The target is a CheW-like domain-containing protein from Cyanophyceae, with the sequence: MQKDYFSVELSQSINLALPLENMGTVIQIEPEKICLVPGVSNYLLGVINHQVSLLWVLDTEQFFQIESDGHTWKQSLTAIIMKSSLPGTRKRVALVVKKIQGVLNLNTESEPILSNCFLSPFQCFLDKIVIDNNAAFGILGTDTIFKVIQTKVN

The starting design is a 70-residue minibinder: PYLEITYKYRIKKNGKPLKIPAKVDKVIIDFPGGPDDYSDEYLKRVLFRPVQGILNDNGEVLSIELKRLN

Backbone model:
């Protein structure tokens, strides 16, 4: 089955495919506008005002424990607003990404003969891994992100 | 927890508050953690600045109140 995804790049040349049904908008975030919130998990950069609402900004690479290629917090950040699919919730979060790759059509019914293509815990957030054009794409299980965010860091 | 923040604010123009009654508005945030992980006092303290950010230079937050949603 072929399905469209919004593909983004994280550090270490990792390709993350975002389900369109969970996707809001692409935004640019100025780091100085991120309001720090002390006492929350370190992968939460802070809160921004977006269209007169409050939105958490996720350090996506830190959340997935992906080694950063090195980036500067002095530049505008590209982020994707992702929405929960869970009934009765309107949870959202902004995922900071390194690069937008665009809409990509992937075959989600292929049966890849793969060992672990990605390291844990990143692979645990994926619904599936798909090979396309000799590149591996991790299809995000969006609601797994929200489950982890709801857990207090001890 | 899922929080409804009610904030009372006054409108500012050119850095000066307008002589009109304060306004009240609401905003939602899903704060990480379970319902008992943070006190209301802590939440009010750390969320004041994000709420002020909604107004930018066009207003000043006077107070906030929290309501925990289901």
């Amino acid at each position: 089955m072929q399905k469209d995804y919004f593909s983004v790049e994280l550090s270490q040349s990792i390709n993350l495919a975002l389900p369109l049904e969970n996707m809001g908008t692409v935004i640019q975030i100025e780091p100085e506008k991120i309001c720090l919130v002390p006492g929350v998990s370190n992968y939460l950069l802070g809160v921004i005002n977006h269209q007169v609402s409050l939105l958490w900004v996720l350090d996506t690479e830190q959340f997935f424990q992906i080694e950063s290629d090195g980036h500067t917090w002095k530049q505008s950040l590209t982020a994707i607003i992702m929405k929960s699919s869970l009934p009765g919730t309107r949870k959202r979060v902004a995922l900071v990404v390194k690069k937008i790759q665009g809409v990509l059509n992937l075959n989600t019914e292929s049966e890849p003969i793969l060992s672990n293509c990605f390291l844990s815990p990143f692979q645990c957030f994926l619904d599936k891994i798909v090979i396309d054009n000799n590149a591996a794409f991790g299809i995000l299980g969006t609601d797994t992100i929200f489950k982890v965010i709801q857990t207090k860091v001890n | 927890p899922y929080l409804e923040i009610t904030y009372k604010y006054r409108i500012k123009k050119n850095g000066k508050p307008l002589k009109i009654p304060a306004k009240v508005d609401k905003v939602i945030i899903d704060f990480p953690g379970g319902p008992d992980d943070y006190s209301d006092e802590y939440l009010k303290r750390v969320l004041f600045r994000p709420v002020q950010g909604i107004l930018n230079d066009n207003g000043e937050v006077l107070s906030i109140e929290l309501k925990r949603l289901n």

The site centres on a hydrophobic surface formed by target strand residues Val47, Leu54 and Trp56 and the loop from Cys35 to Val40, with polar residues such as Lys91, Gln150 and Lys152 around it. The starting binder meets this surface with its second strand, the following loop and its helix. No experimental data stand behind the structures or binding outcomes described here; all are computed predictions. Each candidate is made from, and compared with, the best design so far, called the working design.

Introduced into the starting design, Gly53 to Phe produces a large predicted loss in binding. This helix glycine has no steady target contact, and with phenylalanine the binder can no longer be placed reliably. A rigid aromatic ring may not fit beside target Lys33 and Cys35.

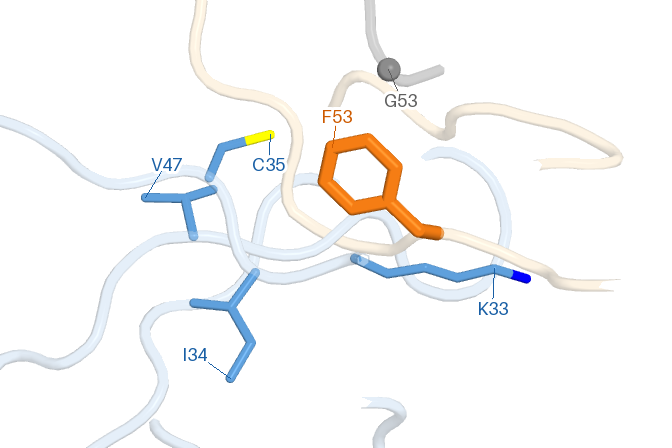
Gly53 to Phe, overlaid on the earlier pose near target Lys33, Ile34, Cys35 and Val47, with the old side chain gray, the new one orange and target residues blue. Throughout, dashed lines are the polar contacts of just the one model drawn; the text counts only contacts that most of the models share.

Relative to the working design, Val27 to Leu with Pro32 to Leu seems to strongly disfavor the modelled complex. Strand residue Val27 rests against target Ser53 and Leu54, while loop residue Pro32 nestles among target Val40, Leu44, Trp56 and Ile149. The candidate has no well-defined binding mode. Both changes keep hydrophobic character, which suggests that shape or loop rigidity matters, although their effects cannot be separated.

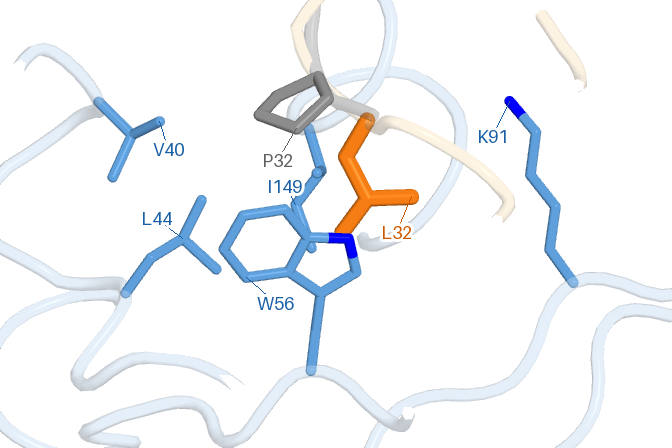
Pro32 to Leu, with target Val40, Leu44, Trp56, Lys91 and Ile149.

Val46 to Ile in the helix gives what is predicted to be a poorer binder. The valine lies against target Val37 and Pro38, whereas the isoleucine variant docks uncertainly. There may be little room for even one more carbon against this target loop.

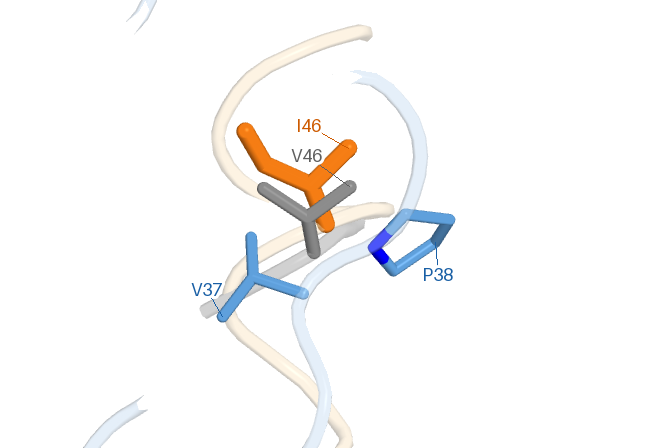
Val46 to Ile, with target Val37 and Pro38.

If the binder acquires Arg10 to Lys and Gly53 to Lys, the complex is expected to be much more stable. Position 10, on the first strand, has no steady contact before or after. Lys53, however, hydrogen bonds to the backbone of target Glu32 and lies along target Lys33, although the binder's loop gives up contacts with target Gln150 and Lys152. Lys53 is the likelier contributor, though it is not tested alone: a flexible chain with a polar tip plausibly suits an edge where phenylalanine does not. Both changes enter the working design.

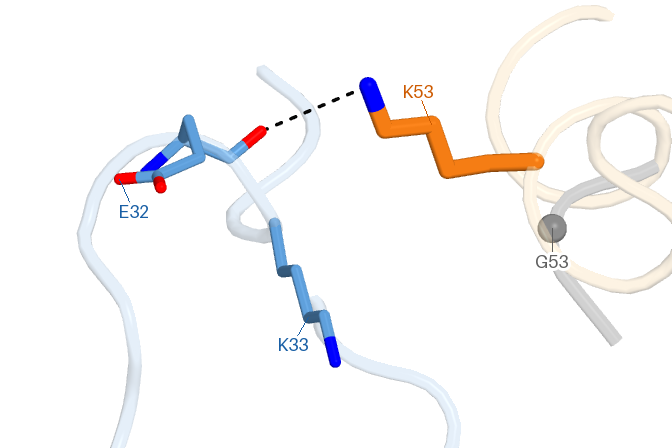
Gly53 to Lys, with target Glu32 and Lys33.

The Phe31 to Tyr variant is a stronger predicted binder than the working design. At the end of the second strand, phenylalanine touches target Val37, Val40 and Trp56. Tyrosine keeps both valines, leaves Trp56 and hydrogen bonds to the backbone of target Pro38, taking over that role from binder Tyr42. Among other shifts, binder Ile28 and Gly33 gain backbone bonds to target Val52 and Gln150, respectively. The hydroxyl appears to anchor the ring at the rim of the hydrophobic patch, and the change is kept.

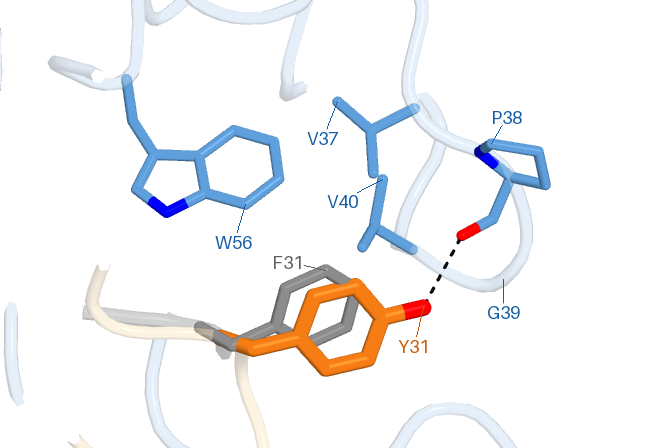
Phe31 to Tyr, with target Val37, Pro38, Gly39, Val40 and Trp56.

Introduced together, Ile29 to Met and Pro50 to Ala produce a large loss in computed binding. Strand residue Ile29 covers target Leu54 and Trp56, and helix residue Pro50 sits against target Cys35 and Val47. No dependable arrangement emerges for the candidate. The more flexible methionine, the smaller alanine or both may loosen this central packing.

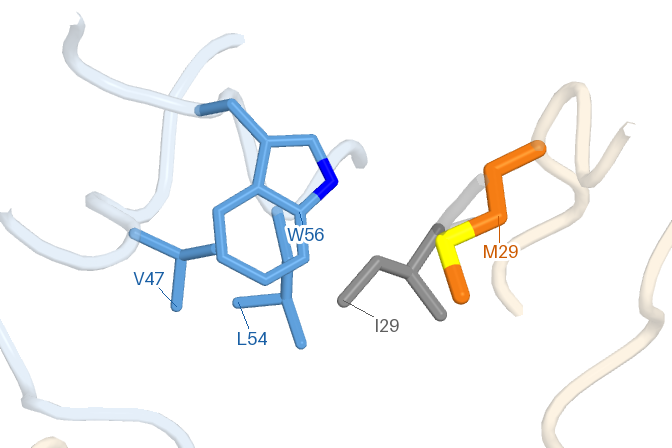
Ile29 to Met, overlaid on the earlier pose, with target Val47, Leu54 and Trp56.

Pro50 to Tyr alone seems to strongly disfavor complex formation in the prediction. The compact contact with target Cys35 and Val47 gives way to an uncertain placement of the whole binder. The helix probably approaches the target too closely here to admit an aromatic ring.

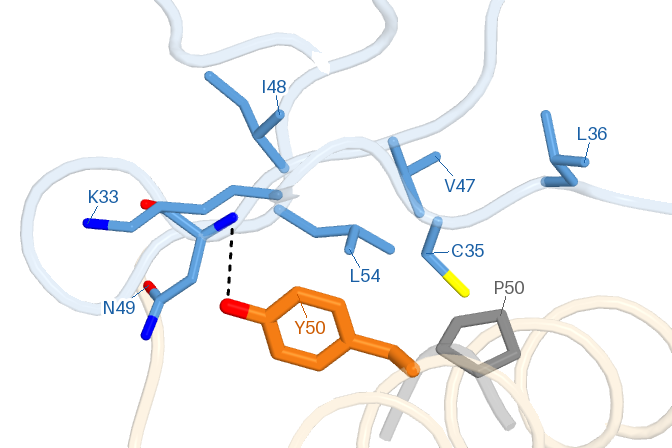
Pro50 to Tyr, with surrounding target residues including Cys35, Val47, Asn49 and Leu54.

Tyr31 to Trp yields a binder computed to be poorer than the working design. Tryptophan keeps target Val37 and Val40 and reaches Trp56, but lacks the hydrogen bond to Pro38, and the binder's loop loses contacts with target Gln150 and Lys152. Since phenylalanine and tryptophan both rank below tyrosine, the hydroxyl appears to be worth more than ring size.

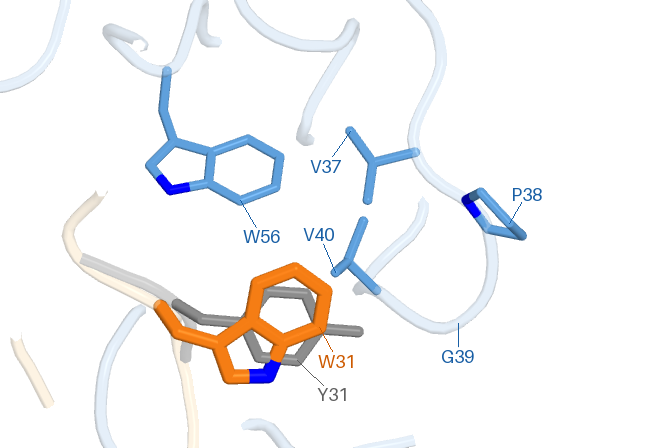
Tyr31 to Trp, with target Val37, Pro38, Gly39, Val40 and Trp56.

Assuming the binder acquires Asp30 to Pro and Arg49 to Gln, the modelled complex is far less stable. Strand residue Asp30 forms a backbone hydrogen bond to target Trp56 and a salt bridge with target Lys91, while helix residue Arg49 only grazes target Cys35. The candidate finds no settled position. Proline removes both the charge and the backbone NH and could distort the strand, but the change at 49 may also be responsible.

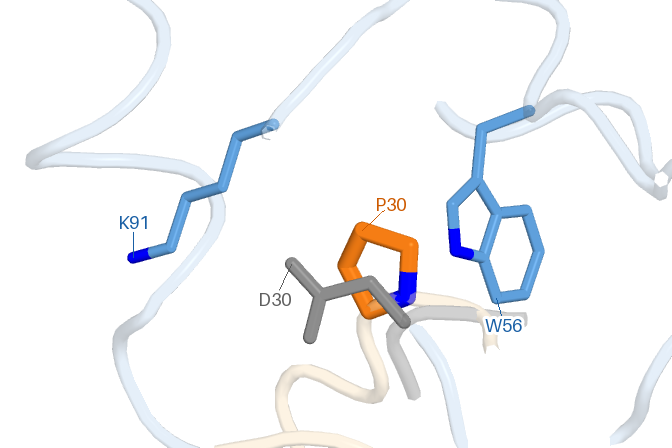
Asp30 to Pro, with target Trp56 and Lys91.

The variant combining Ile29 to Phe and Gly33 to Tyr is a weaker predicted binder. Phe29 keeps target Leu54 and Trp56 and adds Val47. In the loop, Tyr33 trades glycine's backbone bond to target Gln150 for packing against Val40 and Lys152 and hydrogen bonds to Ser41. Meanwhile, binder Ile28 loses its backbone bonds to target Val52 and Leu54. The added bulk, at either position, may gain side-chain contacts at the cost of strand pairing.

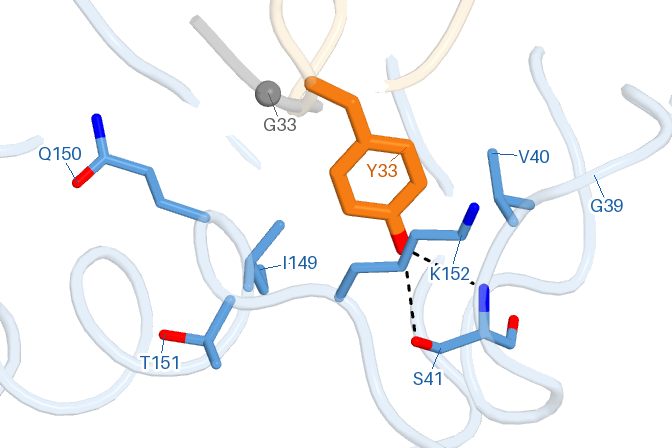
Gly33 to Tyr, with target residues including Val40, Ser41, Gln150 and Lys152.

Introduced into the working design, Asp36 to Asn produces essentially no net change in predicted binding. Neither residue engages the target steadily from this loop position, so the charge appears to matter little. The aspartate stays.

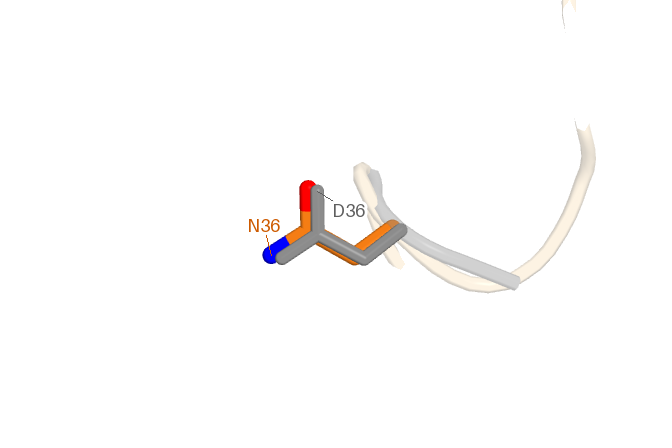
Asp36 to Asn, with no target residue near enough to be drawn.

Relative to the working design, Tyr42 to Asn seems to greatly disfavor the computed complex. This helix tyrosine only brushes target Pro38 and Gly39, and asparagine makes no lasting contact. Binder Tyr31 also loses its hydrogen bond to Pro38, which suggests that the ring at 42 helps to hold Tyr31 in place.

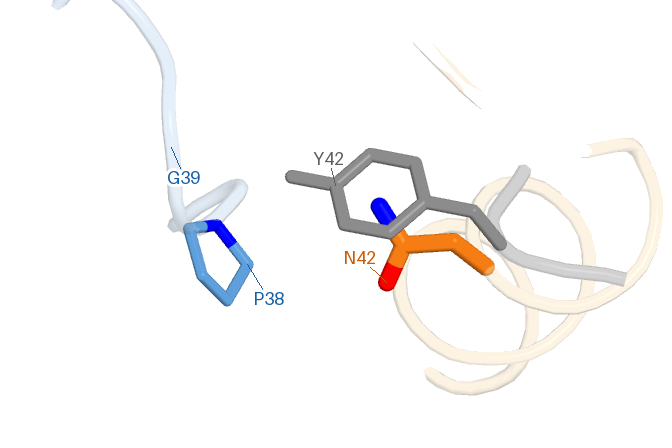
Tyr42 to Asn, with target Pro38 and Gly39.

Arg49 to Ala is predicted to make a much poorer binder. The arginine has only a marginal contact with target Cys35, yet without it the binder has no reliable docking position. The contacts do not explain so large an effect, but the result cautions against blaming Pro30 alone for the earlier loss with Gln49.

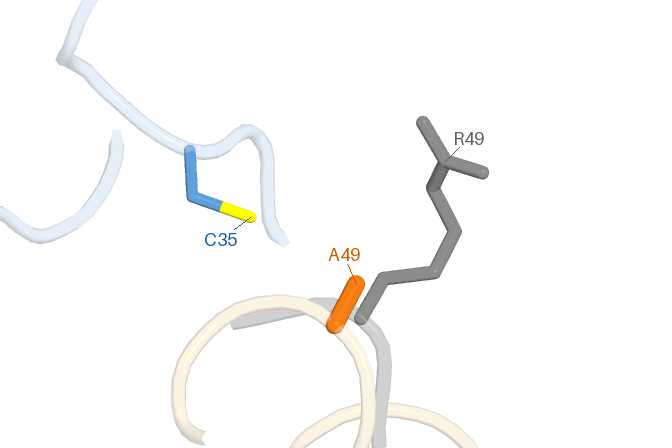
Arg49 to Ala, with target Cys35.

With Pro32 to Ile and Gly33 to Gln, the complex is expected to be far less stable. In the working design, Pro32 rests on target Val40 and Trp56, and Gly33 bonds to the backbone of target Gln150; the candidate's interface is too uncertain to describe. Proline and glycine may together shape a turn that other residues reproduce poorly, though neither is changed alone.

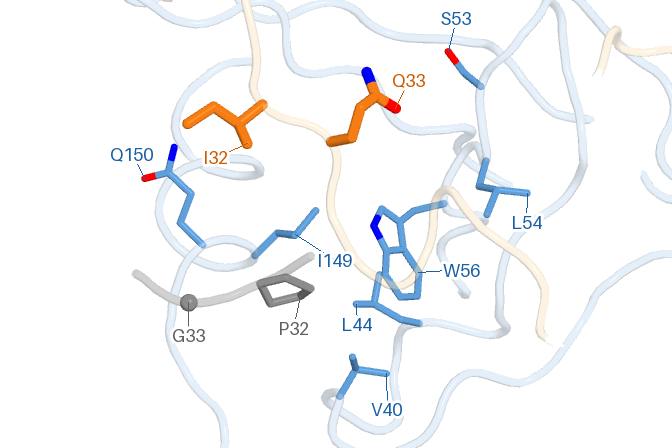
Pro32 to Ile and Gly33 to Gln, overlaid on the earlier pose, with target residues including Val40, Trp56, Ile149 and Gln150.

The variant carrying Ile11 to Pro and Ile28 to Tyr is a stronger predicted binder. Position 11, on the first strand, has no steady target contact in either form. Tyr28 preserves the backbone bonds to target Val52 and Leu54 and adds packing against Val52, while binder Tyr31 gains contact with target Trp56. The new ring may reinforce the strand pairing, although an indirect effect of Pro11 cannot be excluded. Both changes are carried forward.

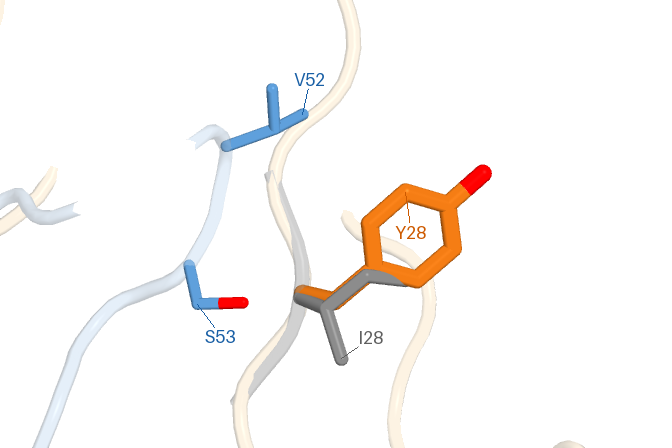
Ile28 to Tyr, with target Val52 and Ser53.

Introduced into this working design, Val27 to Trp produces a large loss in modelled binding. Valine touches target Ser53 and Leu54, whereas tryptophan touches Asn49 and Leu54. Elsewhere, binder Asp30 loses its salt bridge to target Lys91, and binder Lys53 and Ile54 part from target Lys33 and Leu54, respectively. The large indole probably shifts both strand and helix on the site.

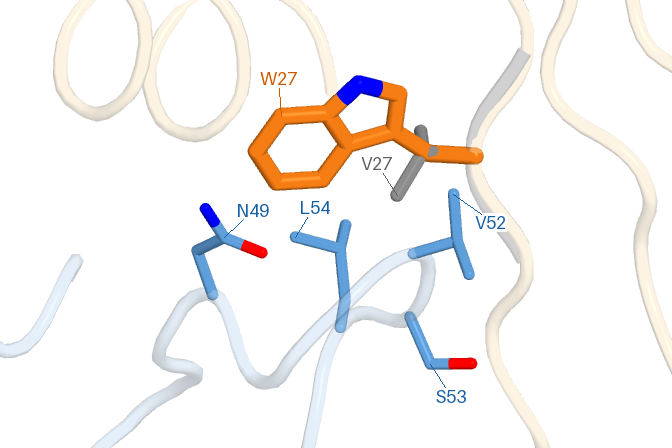
Val27 to Trp, with target Asn49, Val52, Ser53 and Leu54.

Tyr42 to Leu with Val46 to Leu seems to strongly disfavor the predicted complex. Leu42 loses the light contact with target Pro38 and Gly39, while Leu46 reaches target Val37 in addition to Pro38. Binder Tyr31 loses both its hydrogen bond to Pro38 and its packing against target Val40. Either change could displace Tyr31, and both positions also fare poorly when altered singly.

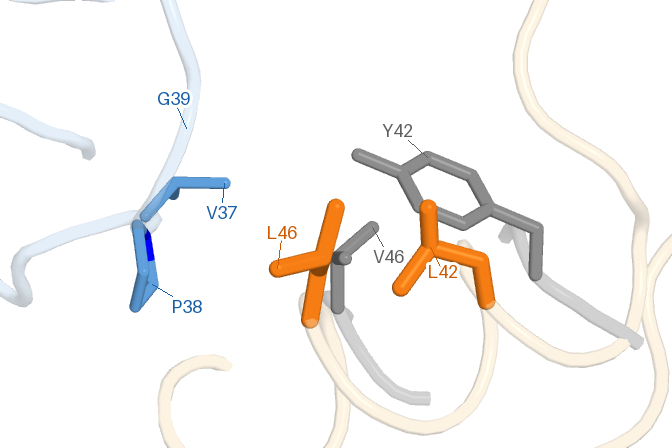
Tyr42 to Leu and Val46 to Leu, with target Val37, Pro38 and Gly39.

The best design overall carries Arg10 to Lys, Ile11 to Pro, Ile28 to Tyr, Phe31 to Tyr and Gly53 to Lys. Its interface is modelled with confidence, and it is predicted to bind far better than the start. Its sequence is: PYLEITYKYKPKKNGKPLKIPAKVDKVYIDYPGGPDDYSDEYLKRVLFRPVQKILNDNGEVLSIELKRLN

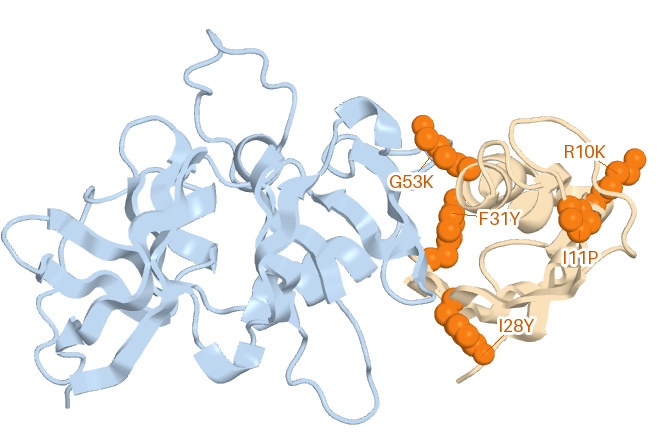
The final complex, with the target pale blue, the binder pale orange and side chains that differ from the start shown as orange spheres.

Against this target, the predictions favor a binder strand whose backbone bonds to target Val52, Leu54 and Trp56 through positions 28 and 30. Along it, they prefer compact aliphatic residues at 27 and 29, an aspartate at 30 facing target Lys91, and a tyrosine at 31 that combines hydrophobic packing with a bond to the target Pro38 backbone. Tyrosine at 28 and proline and glycine at 32 and 33 are also preferred, though these, like the choices at 29 and 30, rest on paired changes.

On the helix, the predictions favor small nonpolar residues at the close contacts, Val46 and Pro50, and probably a flexible lysine at 53 reaching target Glu32 and Lys33. They also favor keeping Tyr42 and Arg49, however slight their direct contacts. They disfavor aromatic bulk at 27, 50 and 53, larger side chains at 46, and new contacts that come at the expense of the strand pairing or the Tyr31 hydrogen bond.